The target is an HTH ArsR-type domain-containing protein from Actinomycetes.

Target sequence: MAARITTERITDHPDADAITLQGVLDALVDPVRRSIVRQLAKAPEDIACGTFDITVSRSTGTHHFKVLRQAGIIRQYYIGTSKMNTLRTDDLDQAFPGLLTAIVDAAARES

Starting antibody Fv, numbered sequentially along each chain: VH: EVQLVQSGAEVKKPGASVKVSCKASGYFDPYDYFHWVRQAPGQGLEWIGYINPKNGKTTYRRKFQGRVTMTADTSTSTVYMELSSLRSEDTAVYYCARVKKMNRRLIDQYWGQGTLVTVSS VL: DVQVTQSPSSLSASVGDRVTITCRSSQSVKDNNGRTYLSWYLHKPGKAPQLLIYEVSKRASGVPDRFSGSGSGTDFTLTISSLQPEDFATYYCQQSLLGRWTFGQGTKVEIK

In silico complex, binder last:
């Protein structure tokens, strides 16, 4: 199957104006989700679900990505069979200037 | 304040391997990516690849695939680049560079001083 | 792989001159978020490369205002508005889409 980029297979990304502070904060309560976000913030490219440096089961990982997606923190899309993840940095910066940066910086201190 | 200090110059024979080290000092995020770049005499800059020091994931330029291995030791804040099956064309100054990003935007870069590797019989 | 090609390969100029260097990429270097990963570096013998410009037009920290970048699509330009004696160097354009770097062949700027 020829690989192509599309967001059409995943339809539950909230619109940028539907992203709430409470939803973002709730999604980032969990240290695994903060690790996923920090990895995305530092990486030179988007990251496939199976290649994150996280120590959870596949089903637990799928849950974490769903929570981040539905909160509007990440956008997911496919390249072939690979489910890719990117931060919605421009949307989050517009809605909550400086918030994502502060959380990523603070999360770096947790390690 | 981050400084990158590379290992000293090396002279190698064709067919040998060389391992260049790059030690970071000061605070750094271990998820910051390290790149390796070289410059052969009379040539331009050439990218070799990168490593994520925290998890060891690498990406190499296709030209070097199979001959280069990048590793990291987070306990000593050191990254390494090993190039095998050396030939005279591999004579170059080898640089490491740390790329500091936030939210996919570049904040800053730090470069090592360079390591001359000479391959001669 | 994305190729980048610079022009000219070398030039001579006097202090105070306006200098323009061009770079062309073989394909788009824009990611899915619309950011364009085109940078300019300065390199002097015996020194590490120095980043000047990133994301087409953004100056790196500490880079003087006389350096500016512009461009769109696959065509990009570095401009030095008033050449200074310390600007004698080789300049490289560089693409970094998906974290994979490609450098142009370089442009040597010689001060008369």
């Amino acid at each position: 199957m020829a690989a192509r980029i599309t967001t059409e297979r995943i339809t539950d990304h909230p619109d940028a104006d539907a992203i709430t502070l409470q939803g973002v904060l709730d999604a980032l309560v969990d240290p695994v989700r903060r690790s996923i976000v920090r990895q995305l913030a530092k990486a030179p490219e988007d990251i496939a679900c199976g290649t994150f440096d996280i120590t959870v089961s596949r089903s637990t990982g799928t849950h974490h990505f769903k929570v981040l997606r539905q909160a509007g923190i990440i956008r997911q899309y496919y390249i072939g069979t690979s489910k890719m993840n990117t931060l919605r940095t421009d949307d989050l910066d517009q809605a909550f200037p400086g918030l994502l940066t502060a959380i990523v910086d603070a999360a770096a201190r947790e390690s | 304040e981050v400084q990158l200090v590379q290992s000293g110059a090396e002279v190698k024979k064709p067919g040998a391997s060389v391992k260049v080290s790059c030690k970071a000092s000061g605070y750094f995020d271990p998820y910051d990516y390290f790149h390796w770049v070289r410059q052969a005499p009379g040539q331009g800059l050439e990218w070799i690849g990168y490593i994520n020091p925290k998890n060891g994931k690498t990406t190499y330029r296709r030209k070097f695939q199979g001959r280069v291995t990048m590793t990291a030791d987070t306990s000593t804040s050191t990254v390494y680049m090993e190039l095998s099956s050396l030939r005279s064309e591999d004579t170059a100054v080898y640089y490491c560079a740390r790329v500091k990003k936030m939210n996919r935007r570049l904040i800053d870069q730090y470069w090592g001083q360079g390591t001359l590797v000479t391959v001669s019989s | 792989d994305v190729q980048v090609t610079q022009s000219p390969s070398s030039l001579s100029a006097s202090v105070g001159d306006r200098v323009t260097i061009t770079c062309r990429s073989s394909q788009s270097v824009k990611d899915n978020n619309g950011r364009t990963y085109l940078s300019w570096y300065l390199h002097k013998p015996g020194k590490a490369p120095q980043l000047l410009i990133y994301e087409v037009s953004k100056r790196a920290s500490g880079v003087p205002d006389r350096f500016s970048g512009s461009g769109s699509g696959t065509d990009f330009t570095l401009t030095i508005s008033s050449l200074q004696p310390e600007d004698f160097a080789t300049y490289y354009c560089q693409q970094s889409l998906l974290g994979r770097w490609t450098f142009g062949q370089g442009t040597k700027v010689e001060i008369k």

All structures and binding changes described here are computational predictions rather than measurements.

The first design pairs heavy-chain p.Asp29Glu with light-chain p.Leu98Asn and, by prediction, probably impairs binding. In the parent sequence, heavy-chain Asp29 forms salt bridges with target Arg38 and Lys42, while light-chain Leu98 rests against target Glu45. The variant cannot be placed reliably, so its contacts are unknown, and the parent stays.

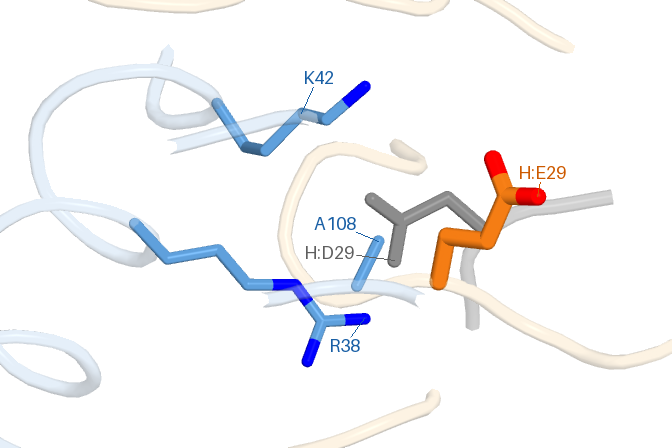
Heavy-chain p.Asp29Glu overlaid on the parent pose, with the old side chain gray, the new one orange, and target Arg38, Lys42 and Ala108 blue. These views use one predicted model apiece and draw its polar contacts as dashes; the text goes by what most predictions agree on, which may be fewer bonds.

Combining heavy-chain p.Met102Gln and p.Asn103Phe with light-chain p.Asn32Phe appears inconsequential for predicted binding. Heavy-chain Phe103 spreads onto target Leu87 and Val104 but loses a hydrogen bond to Thr101, and its neighbor Gln102 trades packing for a hydrogen bond to target Asp105. Light-chain Phe32 lies against target Ile5 and Tyr77, replacing a hydrogen bond to that tyrosine. Gains and losses may cancel, and the edits are not kept.

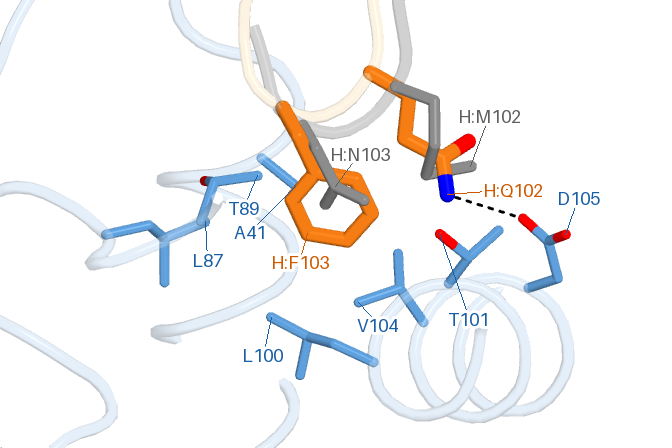
Heavy-chain p.Asn103Phe and p.Met102Gln with target Ala41, Leu87, Leu100, Val104 and Asp105.

Modeling suggests that heavy-chain p.Asp29Asn with p.Asp32Thr loosens binding relative to the parent sequence. Both aspartates pair with target Lys42, and heavy-chain Asp29 also reaches target Arg38. No dependable arrangement emerges for the variant, but removing negative charge opposite this basic patch is a plausible cost.

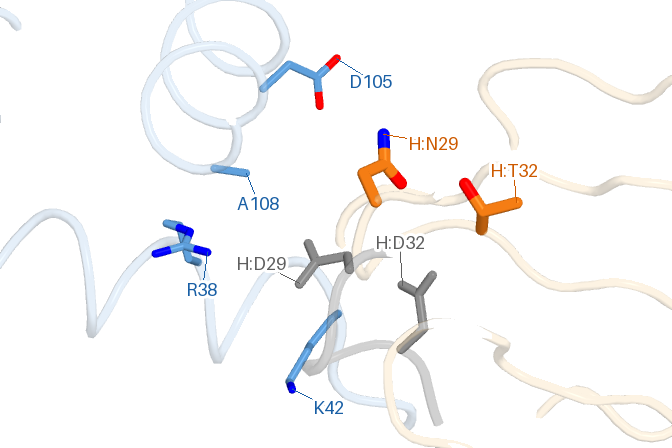
Heavy-chain p.Asp29Asn and p.Asp32Thr with target Arg38 and Lys42.

What heavy-chain p.Pro30Asp and p.Met102Asn do together with light-chain p.Arg35Asn is weaken predicted binding. In the parent, heavy-chain Pro30 has no consistent partner, heavy-chain Met102 covers target Thr101 and Val104, and light-chain Arg35 bonds to target Thr89 and Asp90. Losing nonpolar surface or a salt bridge could matter, though the new complex is too uncertain to say.

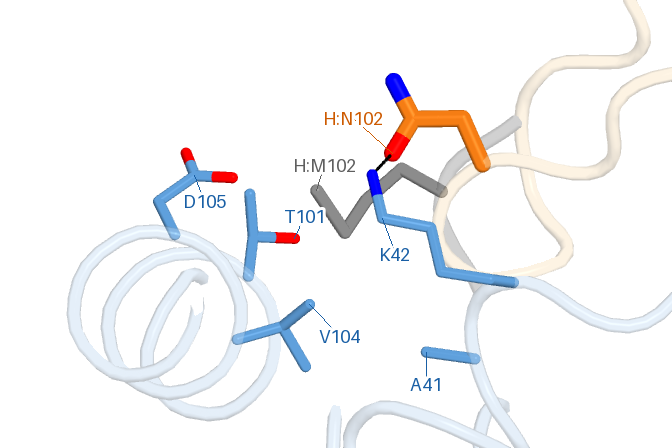
Heavy-chain p.Met102Asn with target Thr101, Val104 and Asp105.

Heavy-chain p.Asp29Ser with p.Arg104Lys probably impairs binding, according to the model. The parent's Arg104 pairs with target Asp46 and hydrogen-bonds to the target backbone at Ala43 and Glu45. Lysine keeps the charge but lacks arginine's broad array of donors, while serine removes the charge facing target Arg38 and Lys42. Either could contribute, and the variant's placement is unresolved.

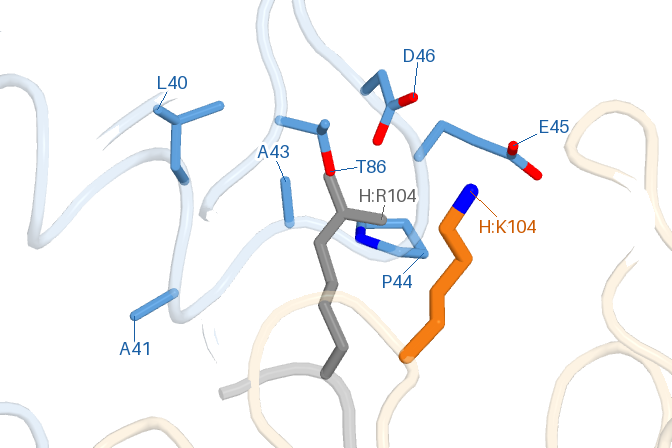
Heavy-chain p.Arg104Lys with target Ala41, Ala43, Glu45 and Asp46.

A design carrying heavy-chain p.Tyr31Ser and p.Arg104Asn plus light-chain p.Arg35Leu appears neutral for computed binding. Heavy-chain Ser31 only grazes target Arg38 and Lys42, where tyrosine packed, and heavy-chain Asn104 exchanges arginine's network for a hydrogen bond to target Thr86. Light-chain Leu35 cannot keep the salt bridge to target Asp90, but heavy-chain Arg105 takes it up, perhaps compensating. The parent sequence stays.

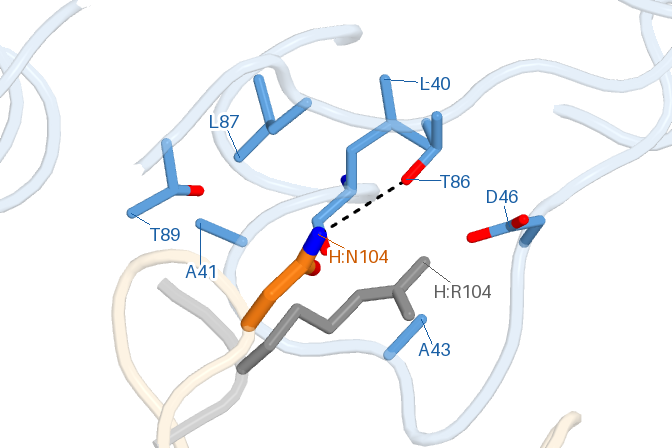
Heavy-chain p.Arg104Asn with target Ala41, Asp46 and Thr86.

The model suggests that heavy-chain p.Asp29Glu alone loosens binding. A complex with salt bridges to target Arg38 and Lys42 gives way to one with no trustworthy geometry. Since glutamate preserves the charge and adds only a methylene, side-chain length seems to matter here in this parent sequence.

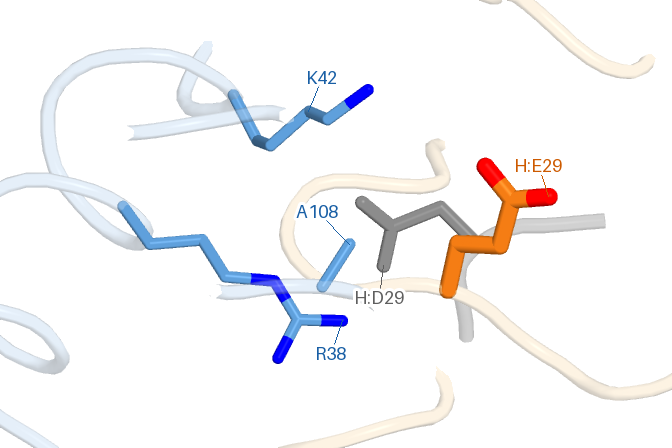
Heavy-chain p.Asp29Glu overlaid on the parent pose beside target Arg38, Lys42 and Ala108.

The predicted effect of light-chain p.Gly99Val is to weaken binding. The glycine merely brushes target Pro44, and the valine variant has no well-defined placement, so contacts do not explain the result. A branched side chain may crowd the loop or restrict its backbone.

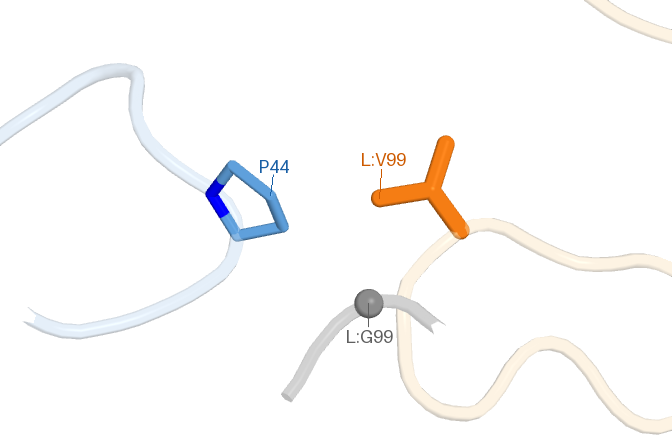
Light-chain p.Gly99Val with target Pro44.

Light-chain p.Asn32Ile probably improves binding, and by a large predicted margin. A hydrogen bond to target Tyr77 becomes packing against it, which suggests that the aromatic ring welcomes a nonpolar neighbor. The heavy chain gains too: its Lys54 pairs with target Asp53, its Lys101 leans on target Lys42, and its Asn103 backbone bonds to target Thr89. This design becomes the parent sequence.

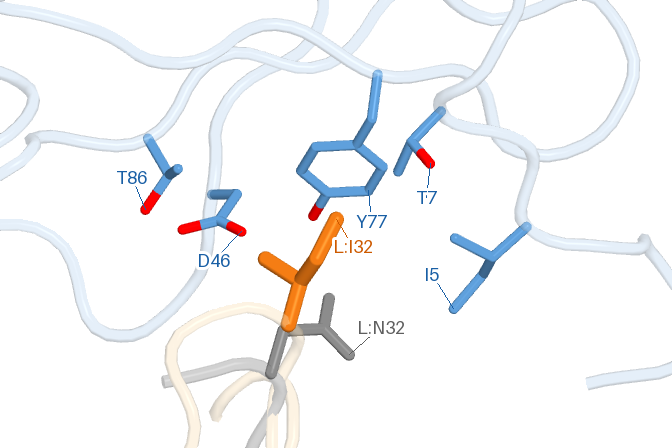
Light-chain p.Asn32Ile with target Ile5, Tyr77 and Thr86.

Heavy-chain p.Lys100Gln and p.Arg104Val with light-chain p.Asn33Tyr appear highly detrimental to modeled binding. Heavy-chain position 100 remains peripheral, but Val104 in that loop touches target Thr89 in place of arginine's salt bridge to target Asp46 and backbone bond to Ala41. Neighboring backbone bonds to target Ala41 and Lys42 also vanish. Light-chain Tyr33 substitutes packing for hydrogen bonds to target Arg75 and Thr86. Lost polar anchoring on both chains is a likely cause.

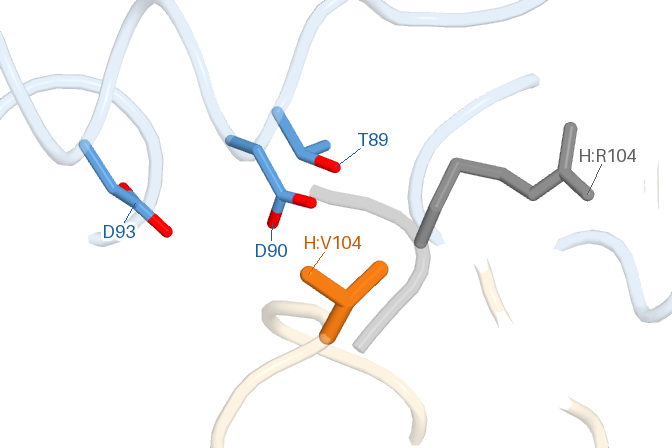
Heavy-chain p.Arg104Val, with the parent overlaid on the new pose, near target Thr89, Asp90 and Asp93.

The modeled complex suggests that heavy-chain p.Lys101Met with p.Met102Val leaves binding much as it is in the parent sequence. The binder's Met101 retains the backbone bond and packing with target Lys42, so lysine's charge seems dispensable. Its shorter Val102 still meets target Thr101 but no longer reaches Val104. Neither edit is carried forward.

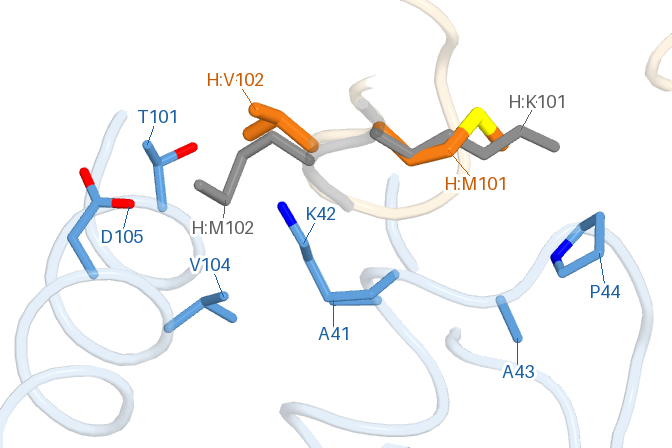
Heavy-chain p.Lys101Met and p.Met102Val with target Lys42, Thr101 and Val104.

What heavy-chain p.Asn103Phe and p.Arg104Lys are expected to do alongside light-chain p.Asn33Asp is weaken binding. Heavy-chain Phe103 again packs broadly, but heavy-chain Lys104 keeps only the salt bridge to target Asp46, and light-chain Asp33 lets go of target Arg75 and Thr86. Heavy-chain Lys101 also releases target Lys42. The added packing apparently cannot cover these losses.

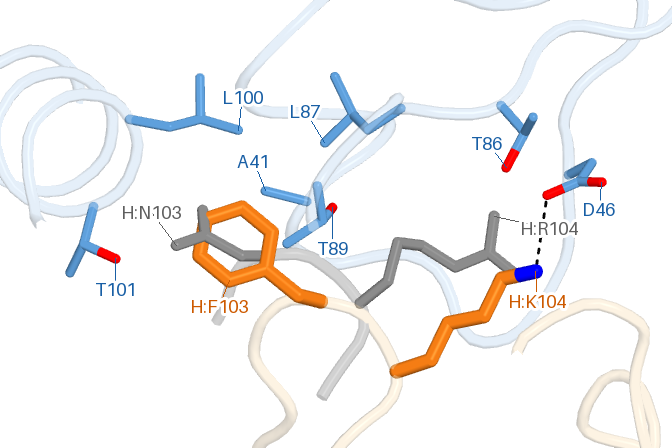
Heavy-chain p.Asn103Phe and p.Arg104Lys with target Ala41, Asp46, Thr89 and Leu100.

Heavy-chain p.Lys54Glu with light-chain p.Ile32Ser and p.Leu98Gly probably improves binding greatly, by the model's estimate. The charge reversal switches heavy-chain position 54 from target Asp53 to Arg38. Heavy-chain Asp29 loses its salt bridges, while heavy-chain Pro30 and Tyr31 gain hydrogen bonds to target Lys42 and Asp105, respectively. Light-chain Ser32 still lies against target Tyr77 and adds hydrogen bonds to target Asp46 and Arg75, so this position need not be nonpolar. Light-chain position 98 stays marginal. No edit can be credited alone, and all three enter the parent sequence.

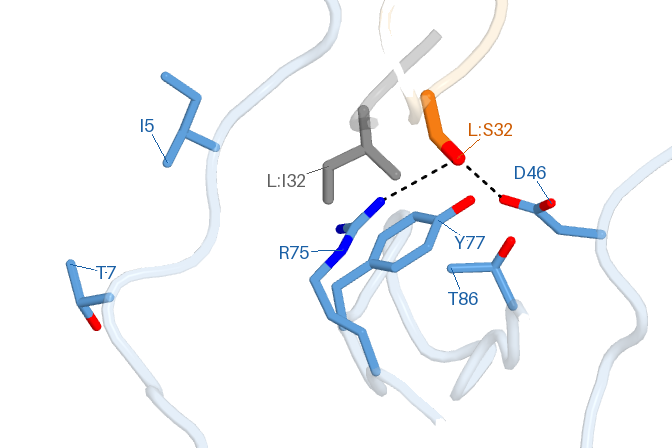
Light-chain p.Ile32Ser with target Asp46, Arg75 and Tyr77.

Heavy-chain p.Asp29Tyr, p.Pro30Tyr and p.Arg105Thr together appear detrimental to predicted binding. The tyrosines add contacts around target Arg38, Val104 and Asp105, but the antibody shifts, and heavy-chain residues 31 to 33 lose hydrogen bonds. Threonine also forfeits arginine's salt bridges to target Asp90 and Asp93. Extra bulk seems a poor exchange for these polar contacts.

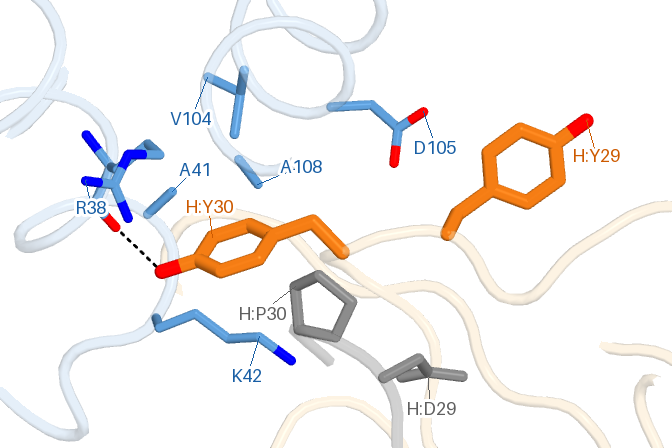
Heavy-chain p.Pro30Tyr and p.Asp29Tyr with target Arg38, Lys42, Asp105 and Ala108.

The modeled complex suggests that heavy-chain p.Asn103Leu tightens binding relative to the parent sequence. Leucine preserves the backbone bond to target Ala41 and the packing on Ala41 and Thr89, and it also reaches target Leu100. This largely nonpolar patch plausibly suits a hydrocarbon better than an amide. The edit is kept.

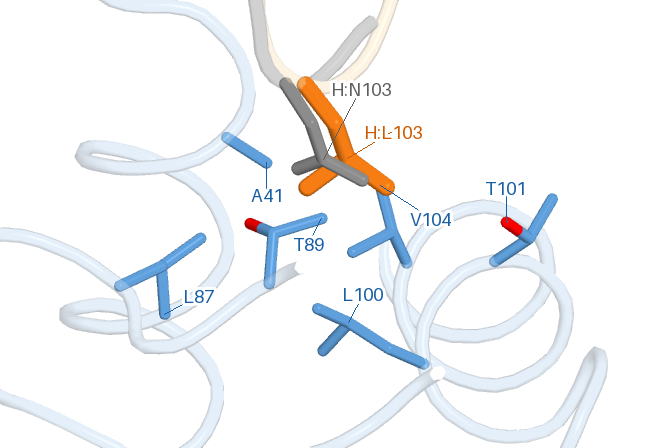
Heavy-chain p.Asn103Leu with target Ala41, Thr89 and Leu100.

What heavy-chain p.Asn52Asp and light-chain p.Gly98Asn do to computed binding is strengthen it. Heavy-chain Asp52 turns a glancing contact with target Lys42 into a salt bridge, and light-chain Asn98 settles against target Glu45, which glycine hardly reached. Heavy-chain Pro30 and Tyr31 gain contacts with target Arg38, although heavy-chain Asp32 loses a backbone bond to target Lys42. Charge pairing and packing may both help, and both edits join the parent sequence.

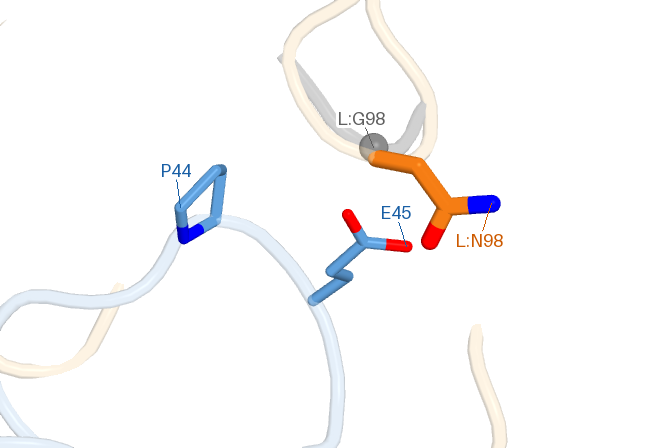
Light-chain p.Gly98Asn with target Pro44 and Glu45.

Heavy-chain p.Tyr33Lys probably makes no real difference to predicted binding. Lysine keeps the hydrogen bond to the backbone of target Lys42 but gives up the ring's packing, and some neighboring contacts with target Arg38 lapse. The ring seems dispensable here, but the parent sequence is retained.

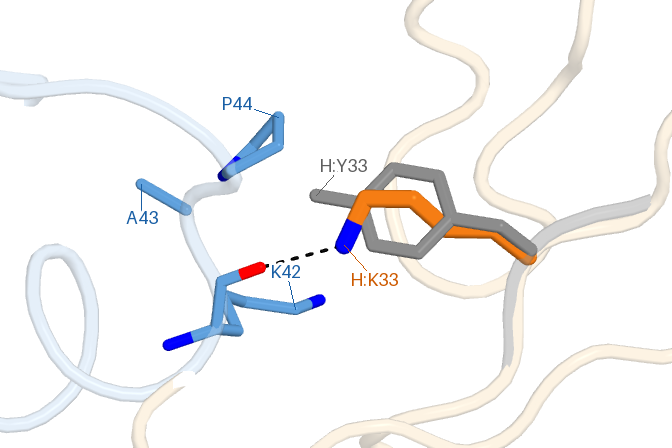
Heavy-chain p.Tyr33Lys with target Lys42, Ala43 and Pro44.

The best design overall differs from the start by heavy-chain p.Asn52Asp, p.Lys54Glu and p.Asn103Leu and light-chain p.Asn32Ser and p.Leu98Asn. It is predicted to bind far better than the start, with a confidently modeled interface.

Its sequence: VH: EVQLVQSGAEVKKPGASVKVSCKASGYFDPYDYFHWVRQAPGQGLEWIGYIDPENGKTTYRRKFQGRVTMTADTSTSTVYMELSSLRSEDTAVYYCARVKKMLRRLIDQYWGQGTLVTVSS VL: DVQVTQSPSSLSASVGDRVTITCRSSQSVKDSNGRTYLSWYLHKPGKAPQLLIYEVSKRASGVPDRFSGSGSGTDFTLTISSLQPEDFATYYCQQSLNGRWTFGQGTKVEIK

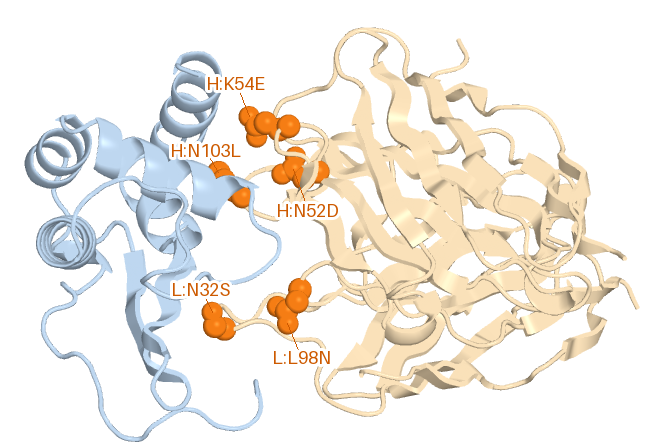
The whole final complex, with the target pale blue, the binder pale orange, and side chains that differ from the start as orange spheres.

Against this target, the predictions favor acidic side chains facing its Arg38 and Lys42, supplied in the best design by heavy-chain Asp52 and Glu54, with heavy-chain Pro30, Tyr31 and Tyr33 adding packing and hydrogen bonds. They favor an aliphatic leucine at heavy-chain 103, set among target Ala41, Thr89 and Leu100 with its backbone bond intact. Beside it, heavy-chain Arg104 meets target Asp46 and the adjoining loop backbone, and heavy-chain Arg105 meets target Asp90 and Asp93. Light-chain position 32 does well with a side chain that packs against target Tyr77, whether isoleucine or a serine that also hydrogen-bonds, while light-chain Asn33 offers a neutral amide to target Arg75 and Thr86.

Heavy-chain positions 33, 101 and 102 tolerate some change. The predictions disfavor valine at light-chain 99, and even a conservative lengthening of heavy-chain Asp29 while it holds the basic patch. Designs that replace heavy-chain Arg104 or Arg105, alter light-chain Asn33, or put bulky rings at heavy-chain 29 and 30 mostly fare worse, though none of those edits is tested alone. Overall, the predictions favor added packing and charge pairing where the surrounding hydrogen bonds are preserved or replaced.